# A nanobody against an integrase DNA-binding domain

The target is an integrase DNA-binding domain-containing protein from Enterobacterales, and the sequence used may represent just one domain of it. The site lies near its N-terminus and takes in an extended loop, a short helix, the loop after it and part of a strand.

Target sequence: METFKFTKAKLESLPPAERGQVEYGDTVVNGLRIRIGTSGVKSFCISRKRNGKFIRAILGRFPDLSIDNARAKALEVLG

The binder is a 113-residue nanobody, numbered sequentially along the chain rather than by an antibody scheme.

Starting design: DVQLQASGGGSVQAGGSLRLSCVASQNISKFLMLGWYRQVPGSQRERVALIFLDDTEYAGSVEGRFTISRDNAKNSIYLQMNNLKPEDSAVYYCRAETRRIYWGQGTQVTVSS

Predicted starting complex, target first:
């Protein structure tokens, strides 16, 4: 999984997935991801391994949920 | 359907410099992300440099010594490697991504003390 510092311009540039879904990680908040499906809908999500299991939760859609707010929500959940 | 040809590797003494080149078979302005990775035998490939839009990111071990750049007119991606160390010895691969991921064939860099 590729990672980069999330910015509005970068997230806007991400194309729809060719198949399934594609995820990228934020370098500012470890565990915050953006997920893009074949429709081009972009969803902020978290993924953390806890006790051998992945915890996955959807935080909201980009751009309706801002990067700053997504980071704040991710920190609240991830502790 | 996109080919990346990496070149510019070789042998150099510690403290020396090399410039890697990667030529794409298509216009590189269409790629979203451009990068250089390296791999030593028995290890996974690690990213050393990334261009995403106008931003660059570097691995901490190479920051200040390596510079990634692009020349859209020449369909080329470069890695300028300065102050080389024996730890930089690896096969270097260029990578391009838009919806699909494309890899170059690799070019060997060997740094002797």
């Amino acid at each position: 999984m590729e990672t980069f510092k999330f910015t509005k311009a970068k997230l806007e540039s991400l194309p729809p997935a060719e198949r399934g879904q594609v995820e990228y990680g934020d370098t500012v908040v470890n565990g915050l991801r953006i997920r893009i499906g074949t429709s081009g809908v972009k969803s902020f999500c978290i993924s953390r391994k806890r006790n051998g299991k992945f915890i996955r939760a959807i935080l909201g859609r980009f751009p309706d949920l801002s990067i700053d707010n997504a980071r704040a929500k991710a920190l609240e959940v991830l502790g | 359907d996109v080919q990346l040809q990496a070149s510019g590797g070789g042998s150099v003494q510690a403290g020396g410099s090399l410039r890697l080149s990667c030529v794409a078979s298509q216009n590189i302005s269409k790629f979203l992300m451009l990068g250089w990775y390296r791999q030593v035998p028995g290890s996974q490939r690690e990213r050393v440099a990334l261009i995403f839009l106008d931003d660059t990111e570097y691995a901490g071990s190479v920051e200040g010594r390596f510079t990634i750049s692009r020349d859209n007119a020449k369909n080329s991606i470069y890695l300028q490697m300065n102050n080389l160390k024996p730890e930089d010895s690896a096969v270097y691969y260029c990578r391009a991504e838009t919806r699909r991921i494309y890899w170059g064939q690799g070019t060997q860099v060997t740094v002797s003390s």

Every structure and binding outcome described here is computed, not measured.

In the starting model, binder M33 rests on the target's F4 and Y24, and F52 on its F4, K10 and L14. Binder L32 and L53 lie along the helix, while D55 and E57 form salt bridges with target K10. On one flank, binder Y37, R47 and R95 converge on target E2. Toward the other, binder E97 hydrogen-bonds to target Y24, and R99 and R100 meet the loop from P15 to E18.

Replacements are always in the binder, and each round is made from, and compared with, the best design so far.

## CDR2 against the target helix

The first round introduces F31L/F52H/I101V, and predicted affinity decreases sharply. The variant has no reliable docked structure. Binder F31 and I101 have no steady target contacts to lose, whereas F52 covers the target's F4, K10 and L14. A smaller, more polar histidine may suit that greasy patch poorly, although the other replacements could also disturb the binder's loops.

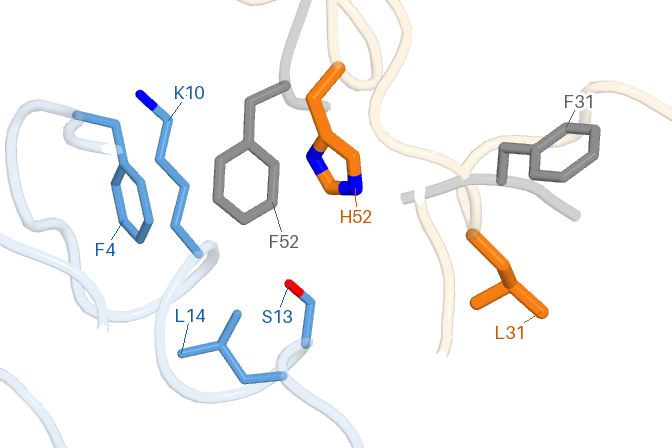
F52H and F31L, laid onto the earlier pose near target F4, K10, S13 and L14, with old side chains gray, new ones orange and target residues blue. Each close-up shows one of several predicted models, with close polar atoms joined by dashes; the text follows the consensus of the predictions, so the two can differ.

F52M/L53A is predicted to weaken binding greatly, and its placement on the target is uncertain. In the parent, these neighbours span the surface from the target's F4 and L14 to A9 and K10. Both stay nonpolar but lose bulk, and this round cannot say whether one replacement or the pairing is responsible.

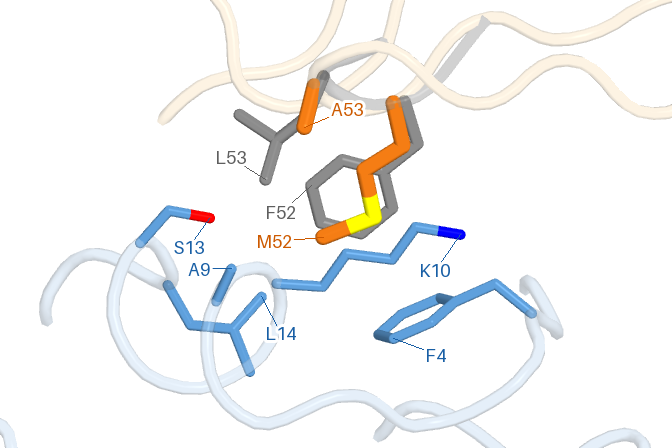
F52M and L53A beside target F4, A9, K10, S13 and L14.

With L32P/F52M/T98G, computed binding goes up substantially, and this becomes the best design so far. Binder M52 reaches the same target residues as the phenylalanine, F4, K10 and L14, so methionine can serve here. P32 keeps target S13 but gives up L14, and G98, like the threonine, only grazes P15. Elsewhere, binder M33 gains contact with target E2, while R99 loses its hydrogen bonds to the backbone of P16 and A17.

These contacts do not explain so large a gain. Proline restricts a backbone and glycine frees it, so CDR1 and CDR3 may settle more favorably, but no one replacement can take the credit. All three are carried forward.

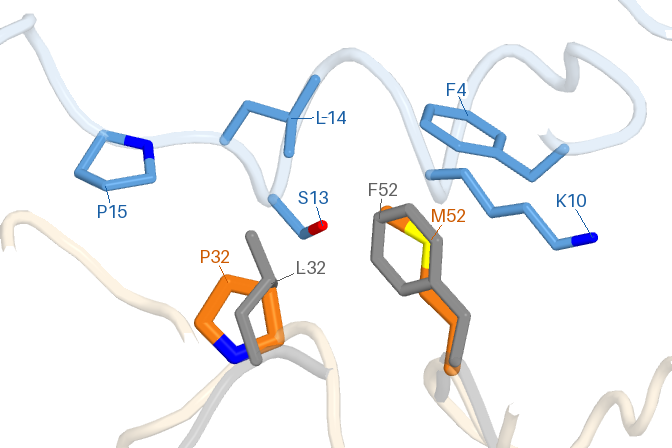
F52M and L32P with target F4, K10, S13, L14 and P15.

Next comes L50I/L53R/E57I, whose predicted effect is strongly negative. No dependable complex emerges. Binder L50 only brushes the target, but E57 packs against F4, hydrogen-bonds to the K5 backbone and pairs with K10. Isoleucine can make neither polar interaction, and arginine at 53 would bring positive charge close to the same target lysine.

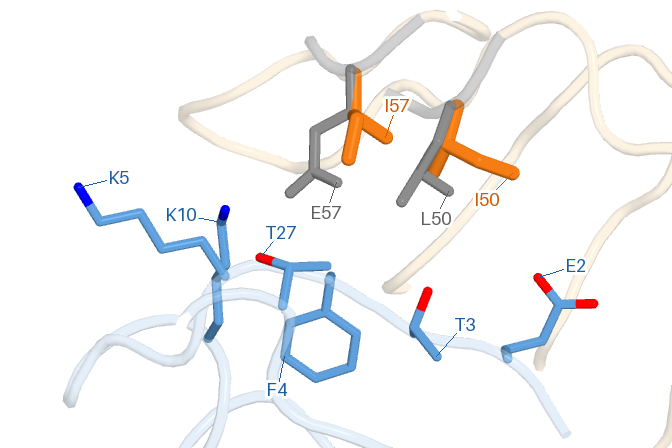
E57I and L50I, overlaid on the earlier pose around target T3, F4, K5 and K10.

## The charged contacts at target K10, E18 and E2

D55E/E57S/R100I is expected to reduce affinity markedly, leaving the binding mode unresolved. In the best design so far, binder D55 and E57 pair with target K10, and R100 with target E18. Glutamate keeps the charge at 55 but lengthens its reach, and the other replacements remove charge, so salt bridges in separate parts of the site are probably disturbed together.

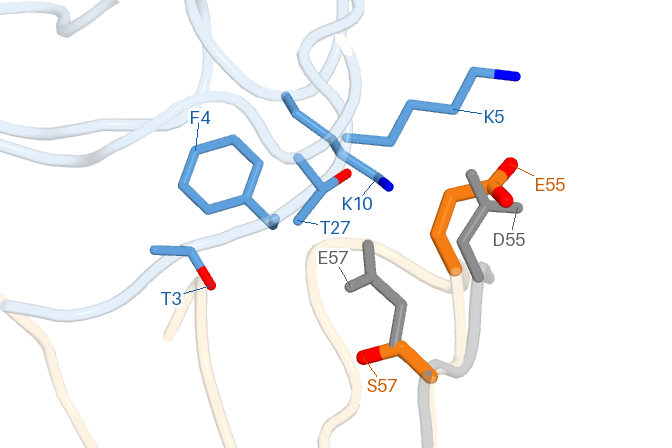
E57S and D55E, placed on the earlier pose near target F4, K5 and K10.

Computed binding also goes down steeply with L53I/G98A/R100E. The variant cannot be placed with confidence. The clearest chemical suspect is the charge reversal at 100, which would set an acid against target E18 where a salt bridge had been. Branching at 53, beside target A9 and K10, or the loss of glycine's flexibility may contribute.

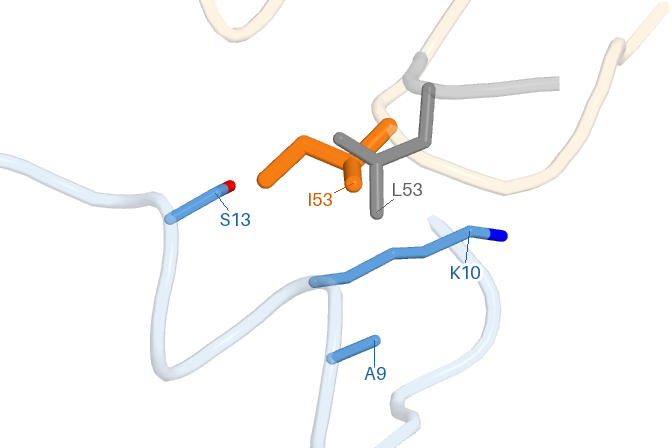
L53I, superimposed on the earlier pose beside target A9, K10 and S13.

For D55S/R95K/R100S, predicted affinity decreases, though less severely. Here the new contacts can be read. Binder S55 and S100 hydrogen-bond to the target's K10 and E18, respectively, in place of salt bridges and packing. K95 still pairs with target E2 but no longer packs against it. Binder M33 also loses E2, and binder E97 now sits close to that like charge. The short serines appear to keep the partners while supplying less attraction and less buried surface.

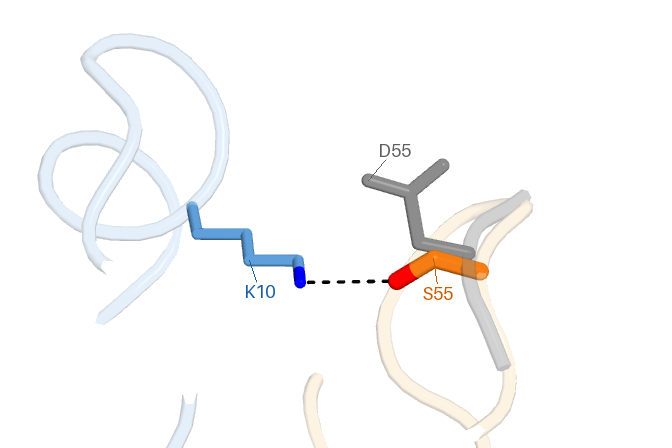
D55S next to target K10.

The pair M33E/E57D is predicted to weaken binding considerably, and it yields no trustworthy pose. Binder M33 lies against the target's E2, F4 and Y24, an awkward place for a carboxylate, which would face both aromatic rings and another acid. Aspartate at 57 keeps its charge but may be too short to reach the target's K5 backbone and K10 together.

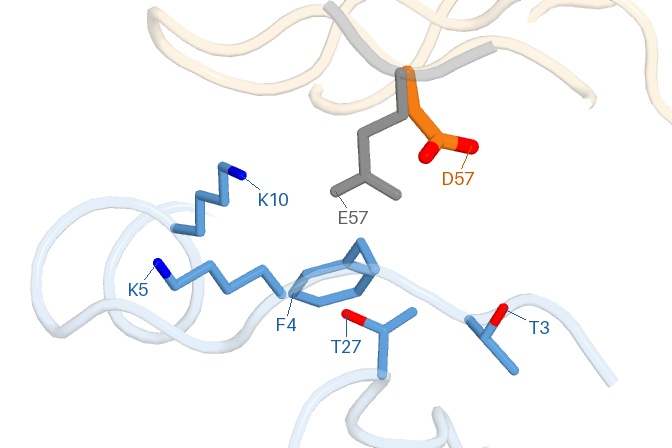
E57D, set on the earlier pose near target F4, K5 and K10.

## The nonpolar centre and its rim

L53M/G98R has a large negative predicted effect, although the complex is still modelled clearly. Binder M53 retains target K10 but loses A9, and R98 makes no more of P15 than glycine did. Binder M33 also comes away from target F4. The larger arginine thus adds no useful contact, and the lost packing suggests a poorer fit at the centre.

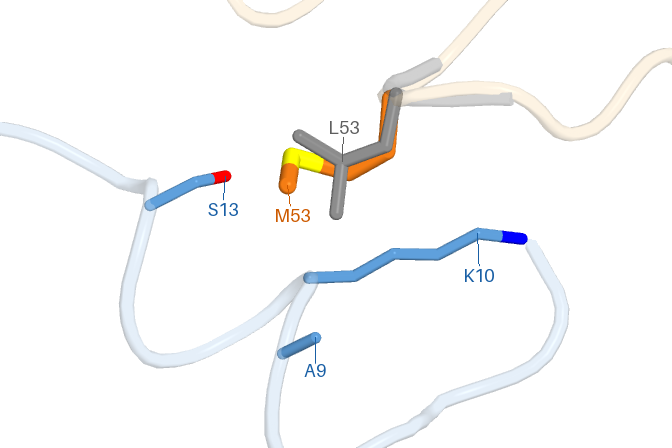
L53M alongside target A9, K10 and S13.

After M52D/E57Y/G98V, computed binding goes down a long way, with no settled position for the binder. Aspartate at 52 would put a charge against the target's F4 and L14, a cost that nearby K10 may not repay. Tyrosine at 57 gives up the salt bridge to that lysine, and valine stiffens the backbone at 98.

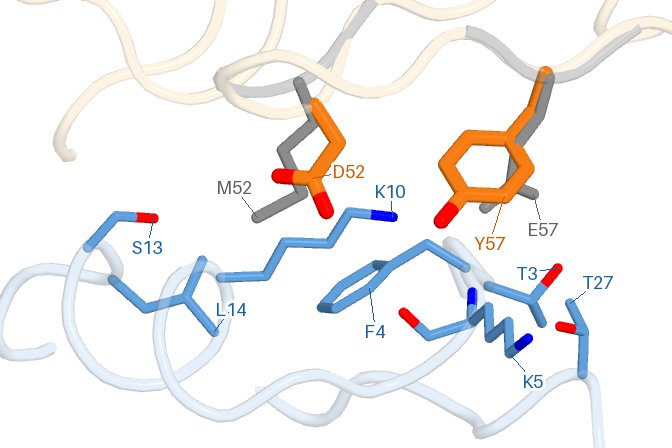
M52D and E57Y, laid over the earlier pose around target F4, K5, K10 and L14.

P32G/R95V/G98Q is expected to reduce affinity greatly. Its interface is undetermined, but valine clearly cannot reproduce binder R95's salt bridge with target E2. The round also loosens CDR1, where P32 rests on target S13, and removes the glycine from CDR3, so loop shape may suffer too.

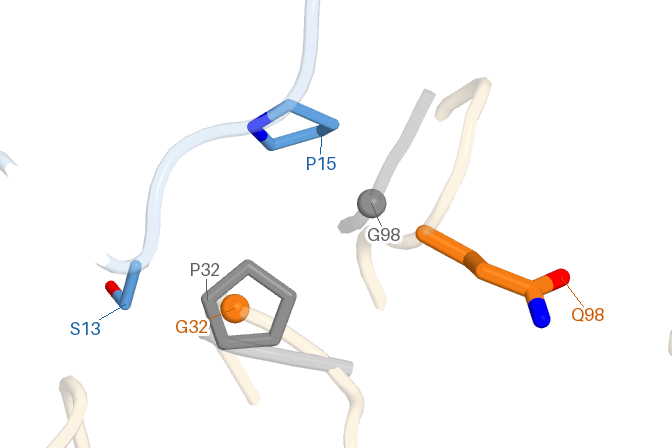
P32G and G98Q, mapped onto the earlier pose near target S13 and P15.

Predicted affinity decreases heavily with P32I/E57D, and the docking is again uncertain. Isoleucine offers target S13 a nonpolar surface but lacks proline's backbone constraint. Aspartate at 57 has now appeared in two losing variants, which suggests that glutamate's length matters for reaching target K5 and K10, though neither round isolates it.

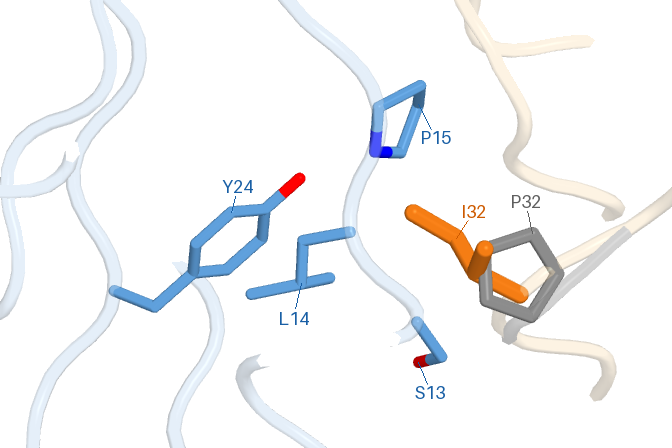
P32I, overlaid on the earlier pose beside target S13, L14, P15 and Y24.

The predicted effect of P32A/D55Y is likewise strongly negative. No convincing arrangement is found. Alanine offers less surface to target S13, while tyrosine puts a bulky neutral ring where binder D55 pairs with target K10. Either change could matter.

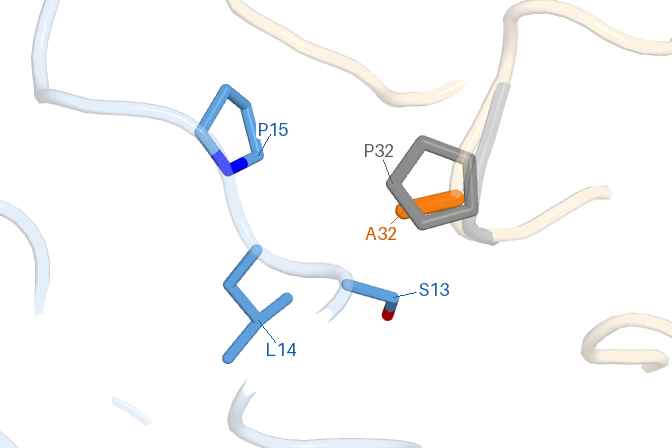
P32A, placed on the earlier pose near target S13, L14 and P15.

## CDR3 and the edges of the site

R95F/R99S is predicted to weaken binding severely, and the model gives no firm pose. Phenylalanine may fill some of the space of binder R95, but it cannot balance the charge of target E2. At the opposite edge, serine lacks the long aliphatic stem that R99 can lay against target P15.

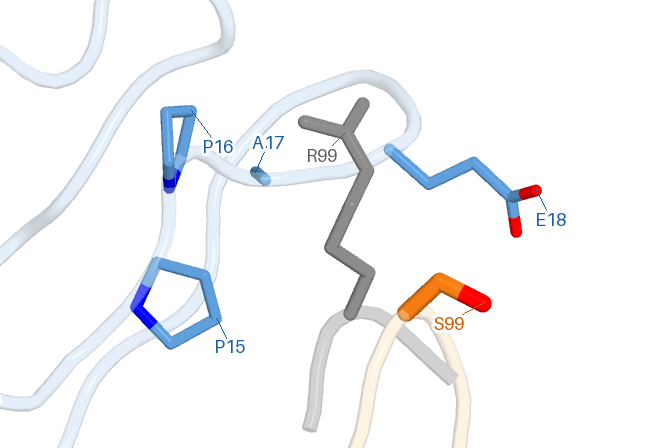
R99S, superimposed on the earlier pose along target P15, P16, A17 and E18.

With L50V/L53V/G98I, computed binding goes down sharply. The complex is poorly defined even though no charge changes. Of these binder positions, only 53 makes real contact, with the target's A9 and K10. All the new residues branch close to the backbone, which may distort the loops, but the contacts alone do not account for the result.

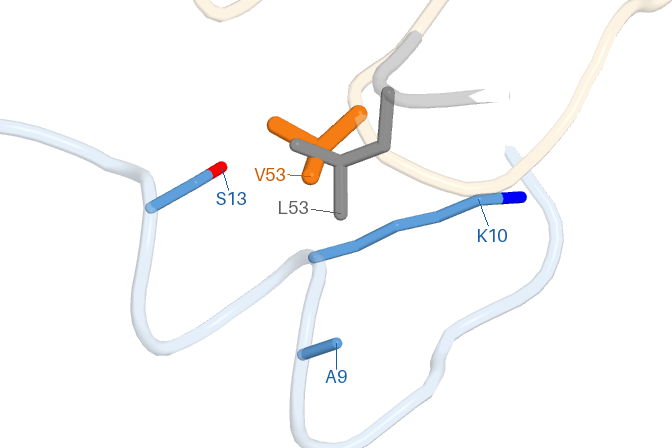
L53V, set on the earlier pose next to target A9, K10 and S13.

P32H/D55W is expected to reduce affinity by a wide margin, and no credible binding mode remains. Larger rings replace compact residues facing the target's S13 and K10. Tryptophan can in principle stack against a lysine, but serine, tyrosine and tryptophan at 55 have each accompanied a loss, consistent with K10 preferring an acidic partner.

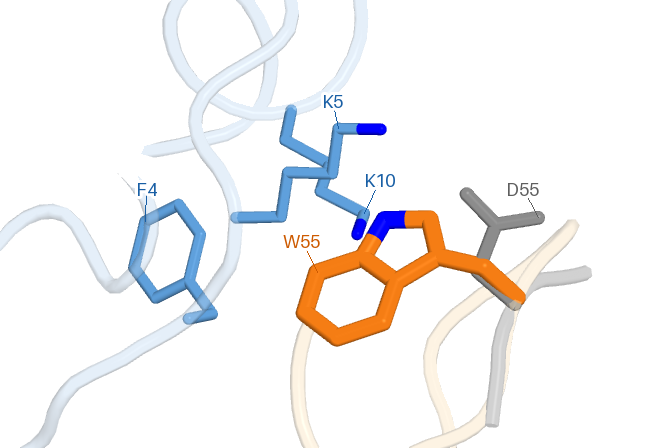
D55W, laid onto the earlier pose near target F4, K5 and K10.

For P32E/L53P/R99M, predicted affinity decreases drastically. The binder's position is again unclear. Methionine could plausibly keep R99's packing on target P15, but glutamate brings a charge to the nonpolar contact with target S13, and proline at 53 may bend CDR2 away from the helix.

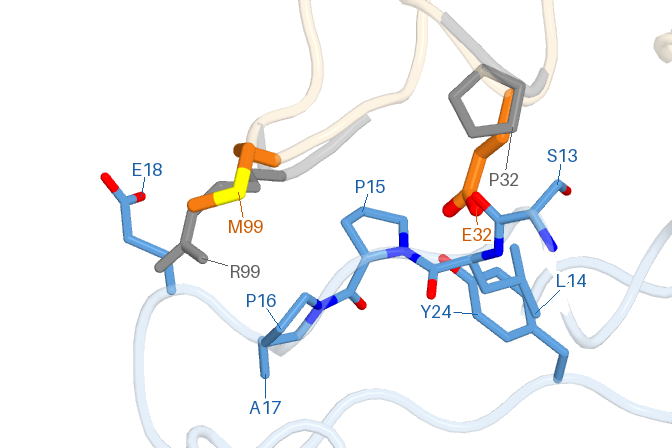
R99M and P32E, mapped onto the earlier pose around target S13, L14, P15, E18 and Y24.

L53A/E97R is predicted to strengthen binding, and it becomes the best design so far. Binder R97 keeps the hydrogen bond and packing that glutamate made with target Y24 and adds a salt bridge to target E2. Binder R95 stops packing on E2 but holds its own salt bridge. Exchanging an acid for a base beside that glutamate is the likeliest source of the gain, though the replacements are not tested separately.

Binder A53 still contacts the target's A9 and K10, so leucine's bulk is not required. F52M and L53A, which fared badly together in the starting design, are both present here, so their effect seems to depend on the surrounding residues.

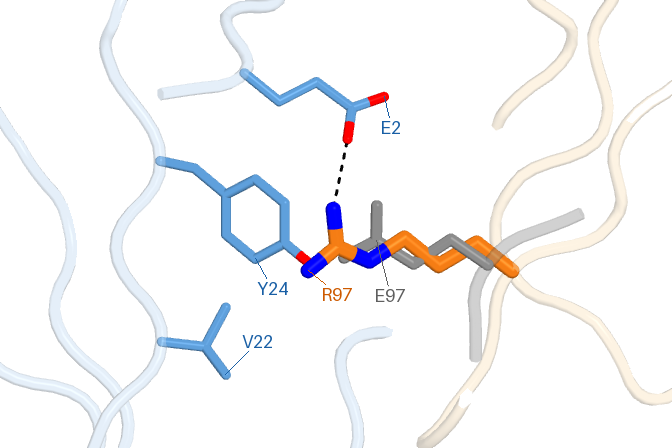
E97R with target E2, V22 and Y24.

## What the target asks of a binder

The best design overall carries L32P/F52M/L53A/E97R/T98G. Its interface is confidently modelled, and its predicted binding is much stronger than that of the starting design.

Final design: DVQLQASGGGSVQAGGSLRLSCVASQNISKFPMLGWYRQVPGSQRERVALIMADDTEYAGSVEGRFTISRDNAKNSIYLQMNNLKPEDSAVYYCRARGRRIYWGQGTQVTVSS

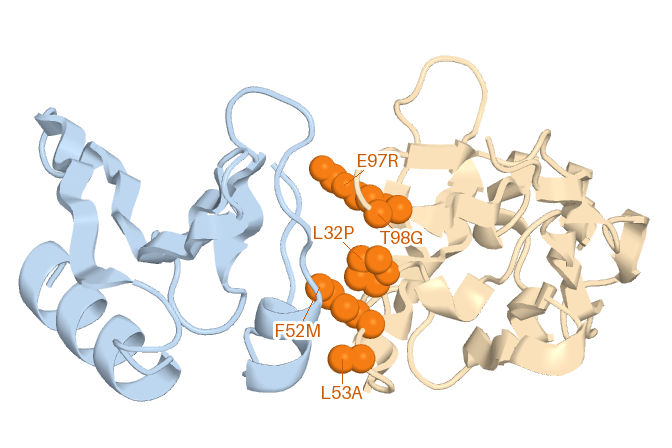
The final complex, with the target pale blue, the binder pale orange and side chains that differ from the start as orange spheres.

The predictions favor a nonpolar centre surrounded by matched charges. Binder M33 and M52 cover the target's F4, Y24, L14 and the stem of K10, with phenylalanine also workable at 52. Alanine or leucine at 53 meets target A9 and K10. Target K10 is best served by acids, binder D55 and E57, the latter also reaching the K5 backbone. Target E2 favors a basic, hydrogen-bonding cluster of binder R47, R95, R97 and Y37, with R97 also engaging Y24. At the far edge, binder R99 rests on target P15 and R100 pairs with E18.

The models also favor proline at 32 and glycine at 98, perhaps for loop shape, since every variant that subsequently replaces either fares worse. They argue against acids at binder 33, 52 or 100, against shortening or neutralizing E57, and against giving up the charges at 55, 95 and 100. Because every round changes several residues, these preferences are inferred from combinations.